The target is the sporulation-specific cell division protein SsgB from Saccharopolyspora erythraea.

Target sequence: MRNDHVTLRSTAVFDLLAPQTPAVPVQVELRYDTRDPYAVVAAFRTGRAGWVEWVFARDLLADGLIAHAGVGDVTIRPAVDDPEVVVIELSSPSGHAVFEASAQELADFLDRTYDVVVPGNENLWVNVDDALTRLLPHDLS

Starting minibinder: PVMLALLMALALGKGSKLKVFVESEEDEREEIEEVVEDLEEEYPGYYATVRYDEVLGAYEIRIYDEDDELEAIIEVYLYDEYRRQ

Modelled complex:
């Protein structure tokens, strides 16, 4: 019975890199909601006018903290020459954006999410047909 | 916020969708107009369509590349500006 949903929040700063300007610090709120247990939301605050939400996989974050992770247009990896920095790169034929963030802040947030939903147990939170199967919680067939 | 969304949306590509929340109707209008103008000036051949989607309750900005392929969608929501609780 997984209607005891929880939302976790943390604040961080991501540095937006640009080739011809100094890096721009952006305030980010990280969110994890058990209604979507596979995903993390980064909410980028742009002054007082509003914010942008980006949704990405929790497993991508977890893998990227350890090694180069991701395929296609999104990659996350530790910085080559600074183990306390994680690089988040968005790249397509149409555009390119690079963020740097604290590895420890991301790892701490990720650990908090694991305390609520252990990796591999995400499916226990998203079962729309679960009403009938709740009578058989350990059905191996 | 819409300008950051444009940067990120084009970088993500593949018809990716980002949600933007703005805190006033004036900001909403100005941000949407600015992003459309900057897209057309800075990305030759790219264009956007803008419409209000009553089901979403948001403006939908669809961004197309020079081959008329959908590259990104930006949904612009007016944050419940006076009563987010």

All structures and changes in binding described here were predicted rather than measured.

## Mutant 1

The first mutant combined P1M, A11I and F21Y. The binder's P1 had rested on target residues A49 to W51, its helical A11 had hydrogen-bonded to target S91 and S92, and its strand residue F21 had covered target W51 and E53. Here the substitutions lowered predicted binding.

The binder shifted, M1 found no steady partner, and I11 traded those bonds for packing on target L16 and A97. Y21 kept only target W51. Any of these losses could have contributed.

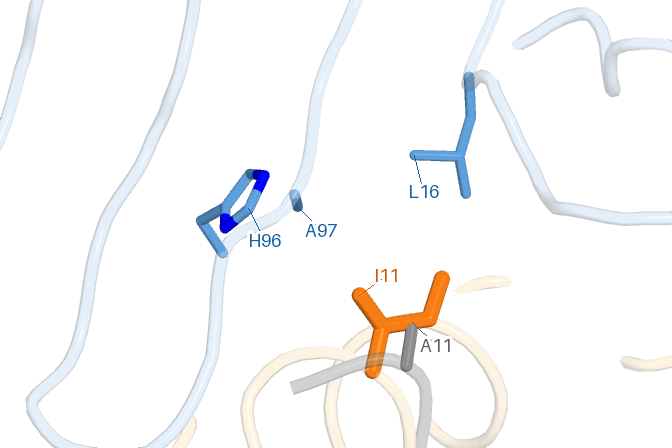
A11I near target L16, H96 and A97, with the old binder overlaid on the new pose (old side chain gray, new orange, target residues blue). These views use one predicted model apiece and draw its polar contacts as dashes; the discussion ignores those that don't recur across predictions.

## Mutant 2

The starting design next received P1S, V2G, S16A and E42N. Only P1 had steadily touched the target, at A49 to W51. Think of this set as a predicted upgrade to binding; it became the best design so far.

S1 and G2 brushed target T46 and G47, A16 brushed target S92 and S94, and N42 made no steady contact. The first helix settled differently, bringing binder L4 onto target V26. A more flexible N-terminus may have allowed the move.

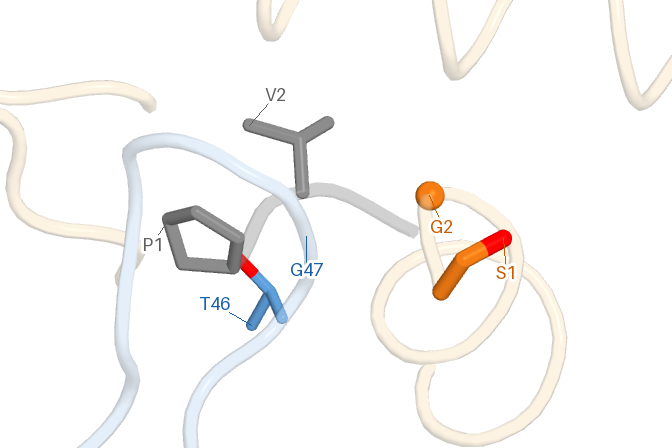
P1S and V2G near target T46 and G47, with the old binder overlaid.

## Mutant 3

G15D changed a loop glycine whose backbone bonded to target S94, while E28A changed a helix residue outside the interface. In the model, the pair appeared to enhance binding, and both were carried forward.

D15 kept the bond and added packing against target P93 and S94. It may have steadied the loop, though alanine could also have helped by favoring the helix.

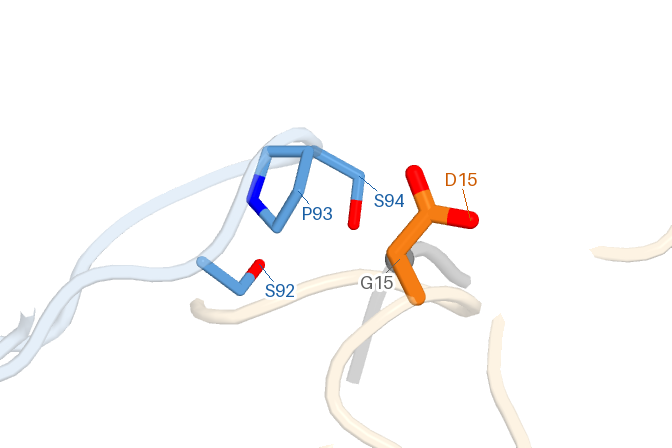
G15D beside target S92, P93 and S94.

## Mutant 4

G2Y and A11L enlarged two small residues. G2 had grazed target T46 and G47, while A11 now bonded to target H96 and touched A97. When both entered the best design so far, predicted binding was probably weakened, so neither was kept.

Y2 reached target Q27 and R45, and L11 added target L16 and A18. Binder E34 lost its salt bridge to target R48, but the contacts offered no clear explanation.

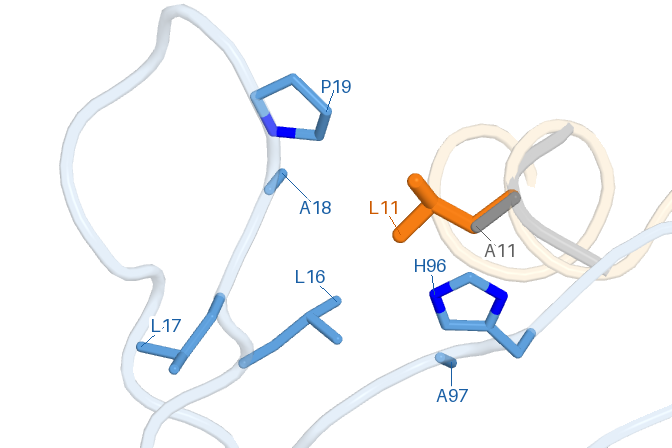
A11L among target L16, A18, H96 and A97.

## Mutant 5

This mutant carried M8I, D15V and F21R. M8 had nestled against target V52, W54 and F99, D15 against target P93 and S94, and F21 against target W51 and E53. Here the trio sharply lowered predicted binding.

V15 and R21 kept their predecessors' contacts, and R21 added a salt bridge to target E53. I8, however, only grazed target L16. Shorter, branched isoleucine plausibly could not reach the hydrophobic patch that methionine had filled, though it was never tested alone.

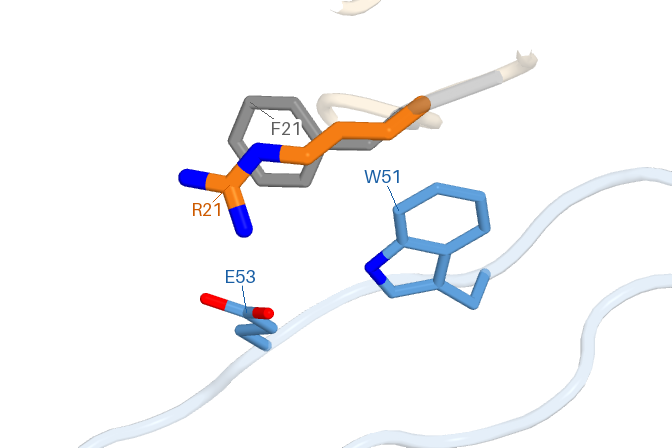
F21R beside target W51 and E53.

## Mutant 6

Next came L4H, L12H and G13T. L4 had touched target V26 and T46, and G13 had skimmed target S94. L12 had sat among target W54, L90, S91, H96 and A97, its backbone bonded to the adjoining target loop. This amounted to a large downgrade in computed binding.

In a shifted pose, H4 had no steady partner, H12 moved to target P19, and T13 met target S94 and G95. Losing leucine from the hydrophobic pocket at target W54 and L90 was a likely cost.

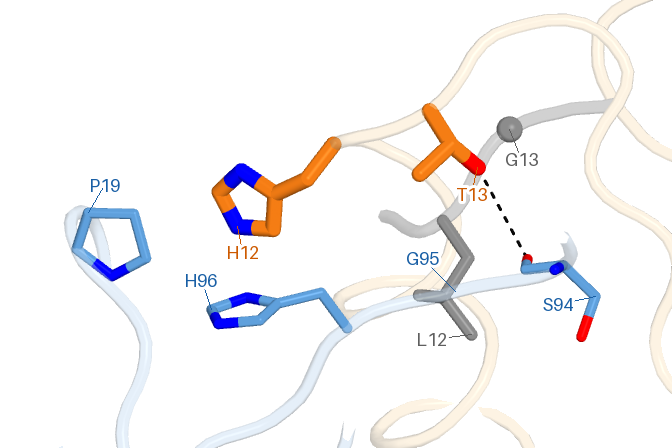
L12H and G13T with target P19, S94, G95 and H96, and the old binder overlaid.

## Mutant 7

L12H was then paired with G13L, again replacing the pocket leucine and the glycine near target S94. As modeled, this appeared to leave binding about the same, and the pair was not kept.

The binder shifted so that L13 took over the packing on target W54 and L90, while H12 made backbone bonds to target S94 and G95. This suggested that filling the pocket mattered more than which position supplied the leucine.

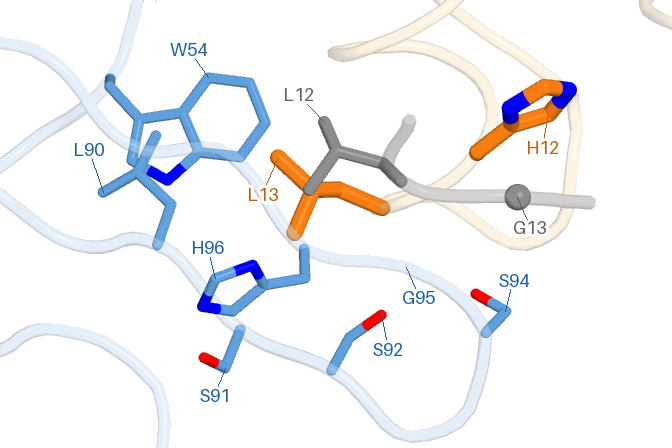
L12H and G13L among target W54, L90, S94 and G95.

## Mutant 8

L7M replaced a leucine resting on target L16. Its companion, E31L, replaced a second-helix glutamate hydrogen-bonded to target T46 and G50. When they were introduced, predicted binding was greatly weakened.

M7 extended to target A18 and P19, L31 lost both bonds, and binder M8 left target W54. The accompanying shift in pose may have mattered more than the missing bonds.

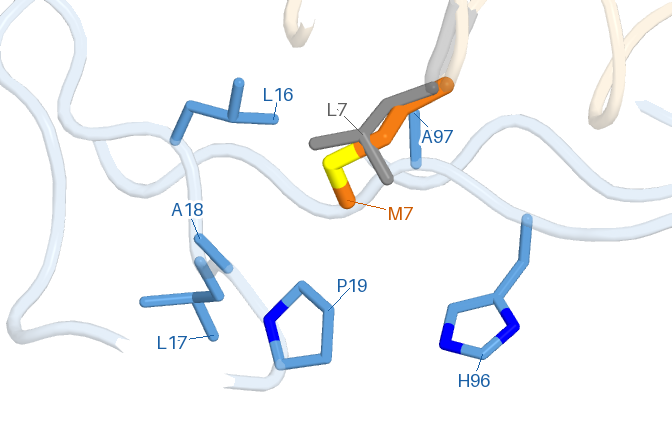
L7M near target L16, A18 and P19, with the old binder overlaid.

## Mutant 9

L12S changed the pocket leucine, and K19F changed a strand lysine that had lightly touched target W51 and V52. Here the pair lowered predicted binding steeply.

The pose moved, and F19 met target P137 and H138. S12 hydrogen-bonded to target S92 and H96 but no longer reached W54 or L90. Polar contacts apparently could not replace that hydrophobic packing.

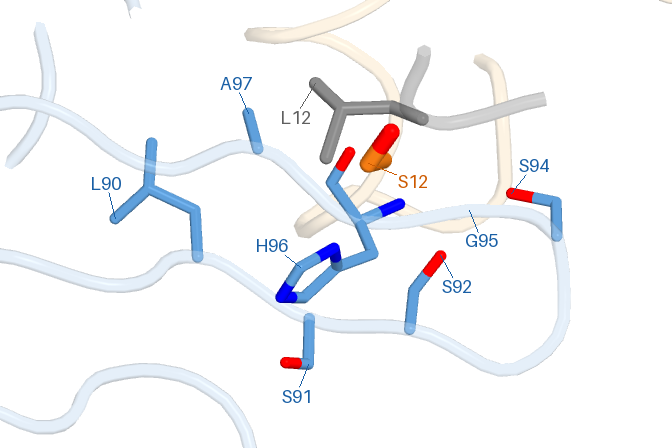
L12S beside target L90, S92, G95 and H96.

## Mutant 10

L4V shortened the side chain lying on target V26 and T46, while E31F replaced the glutamate bonded to target T46 and G50. Think of these as neutral for predicted binding; the best design so far stayed unchanged.

V4 held both contacts, and binder L7 gained target V24. F31 only skimmed the target, suggesting that the glutamate's hydrogen bonds were dispensable when the pose held.

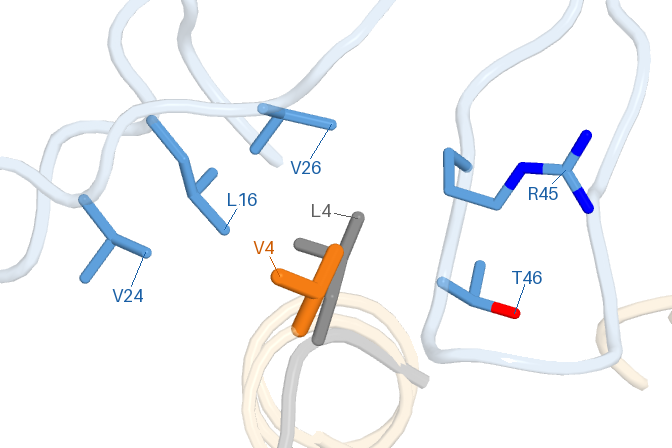
L4V near target V24, V26 and T46.

## Mutant 11

L4Q and F21D introduced polar side chains where leucine had met target V26 and T46 and phenylalanine had met target W51 and E53. Modeled binding appeared essentially unaffected, and neither was kept.

Q4 preserved the packing and bonded to the backbone of target P25. D21 sat near the like-charged target E53 but retained its backbone bond and packing with target W51. Those surviving contacts may explain the tolerance.

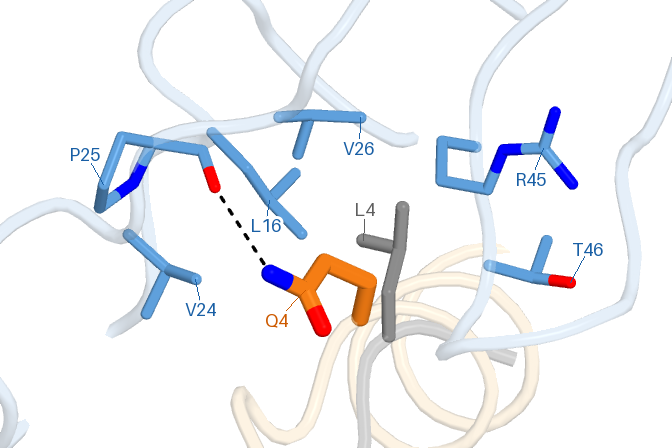
L4Q beside target V24, P25, V26 and T46.

## Mutant 12

This mutant combined L12H, F21K, E31W and E34Q. L12 had filled the pocket, F21 had covered target W51 and E53, E31 had bonded to target T46 and G50, and E34 had paired with target R48. When all four were introduced, predicted binding was severely weakened.

The binder shifted, and H12 made only glancing contact with target W54 and S92. K21 gained a salt bridge to target E53, W31 lay on target T46, and Q34 lost contact. The missing pocket leucine was again a plausible cause.

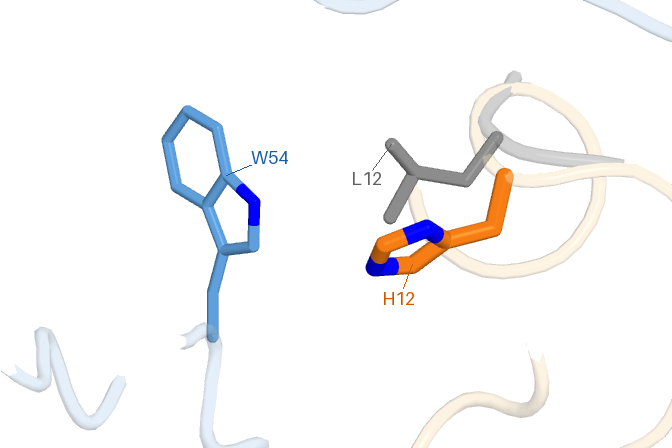
L12H near target W54, with the old binder overlaid.

## Mutant 13

S1M and G2I altered residues that had brushed target T46 and G47. Alongside them, L12Q replaced the pocket leucine and D15G removed the side chain beside target P93 and S94. Here the substitutions lowered predicted binding drastically.

The binder could not be placed reliably, so no new contacts could explain the result. It was at least consistent with the pocket needing a hydrophobic occupant.

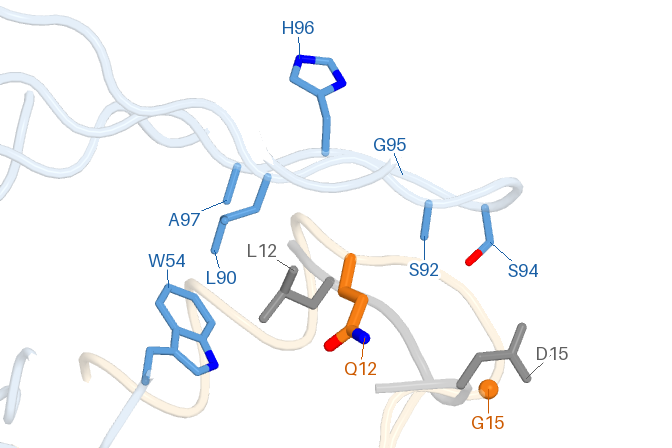
L12Q and D15G with target W54, L90, S92 and S94.

## Mutant 14

L4V returned with E71V and D80E. L4 had touched target V26 and T46, whereas E71, in the fourth strand, and D80, in the third helix, had no steady partners. The set was a predicted upgrade to binding and became the best design so far.

V4 kept its contacts and binder L7 again gained target V24, while V71 and E80 stayed off the interface. Since L4V had also appeared in a neutral mutant, the contacts did not settle where the gain came from.

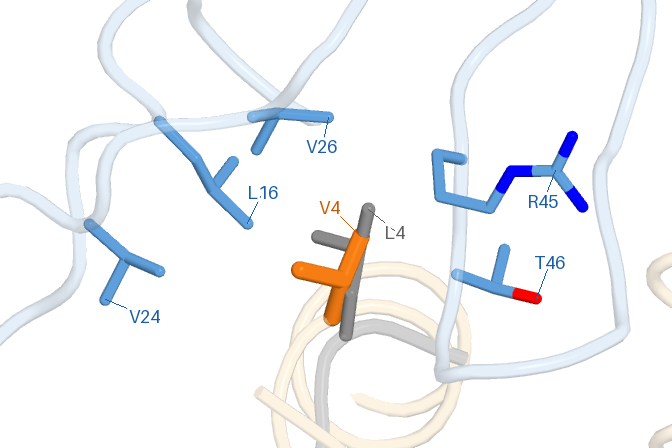
L4V among target L16, V24, V26 and T46.

## Mutant 15

G13S, V20Y and F21V followed. G13 had skimmed target S94, V20 had rested on target G50 and V52, and F21 on target W51 and E53. In the model, the combination appeared to impair binding badly.

S13 made only light contact, Y20 added target T46, and V21 kept its backbone bond but lost its packing. The pose shifted and binder M8 left target V52, perhaps because the bulky tyrosine crowded the first helix.

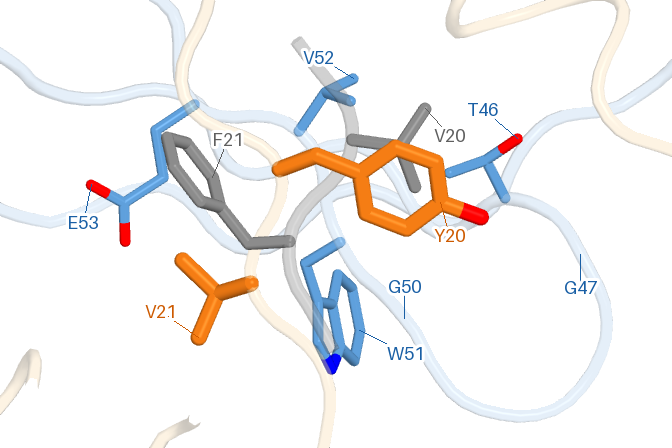
V20Y and F21V along target T46, G50, W51, V52 and E53.

## Mutant 16

G13S, D15Q and A16E changed the loop facing target S92 to S94, while L18F enlarged a strand residue lying on target V52 and W54. When these entered the best design so far, predicted binding was greatly weakened.

In the shifted pose, S13 bonded to target S92, but Q15 lost contact and E16 only grazed the target. F18 left its hydrophobic partners, suggesting that the ring fitted poorly, the altered loop displaced it, or both.

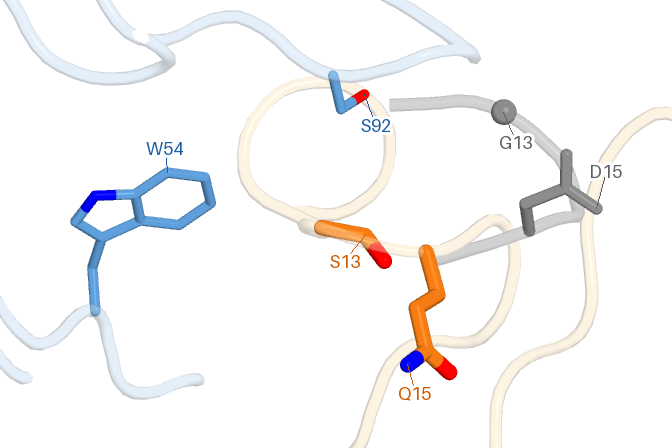
G13S and D15Q near target W54 and S92, with the old binder overlaid.

## What SsgB wants from a binder

The best design overall was mutant 14, carrying P1S, V2G, L4V, G15D, S16A, E28A, E42N, E71V and D80E. It was predicted to bind far better than the start, with a confidently modeled interface.

Final sequence: SGMVALLMALALGKDAKLKVFVESEEDAREEIEEVVEDLEENYPGYYATVRYDEVLGAYEIRIYDEDDELVAIIEVYLYEEYRRQ

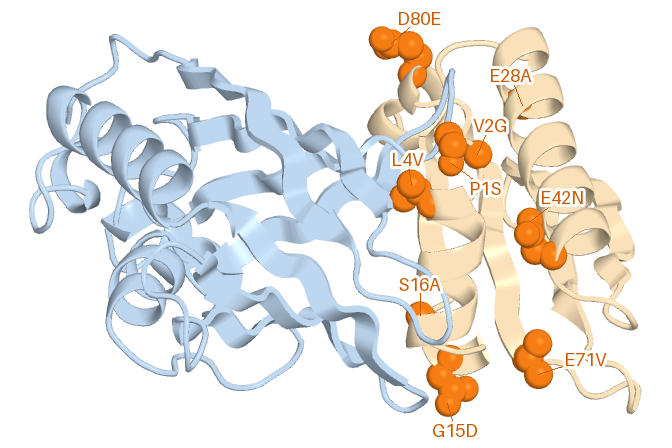
The final complex, with the target pale blue, the binder pale orange and side chains that differ from the start as orange spheres.

The predictions favor a leucine in the pocket at target W54 and L90, supplied by binder position 12 or, after a shift, 13, with backbone hydrogen bonds to the target's S92 to G95 loop. They also favor a long, flexible hydrophobic residue at binder position 8 and aliphatic residues at 18 and 20, all gathered around target V52. The backbone of binder position 21 pairs with target W51.

Small residues at binder positions 1, 2 and 11 and aspartate at 15 accompanied the best predictions, while 4, 21 and 31 tolerated some variety. Every mutant combined substitutions, so these preferences remain inferences. The predictions argue most strongly against leaving the pocket with only a polar residue, or making changes that pull binder M8 and L18 off their hydrophobic patch, even in exchange for a new salt bridge or hydrogen bond.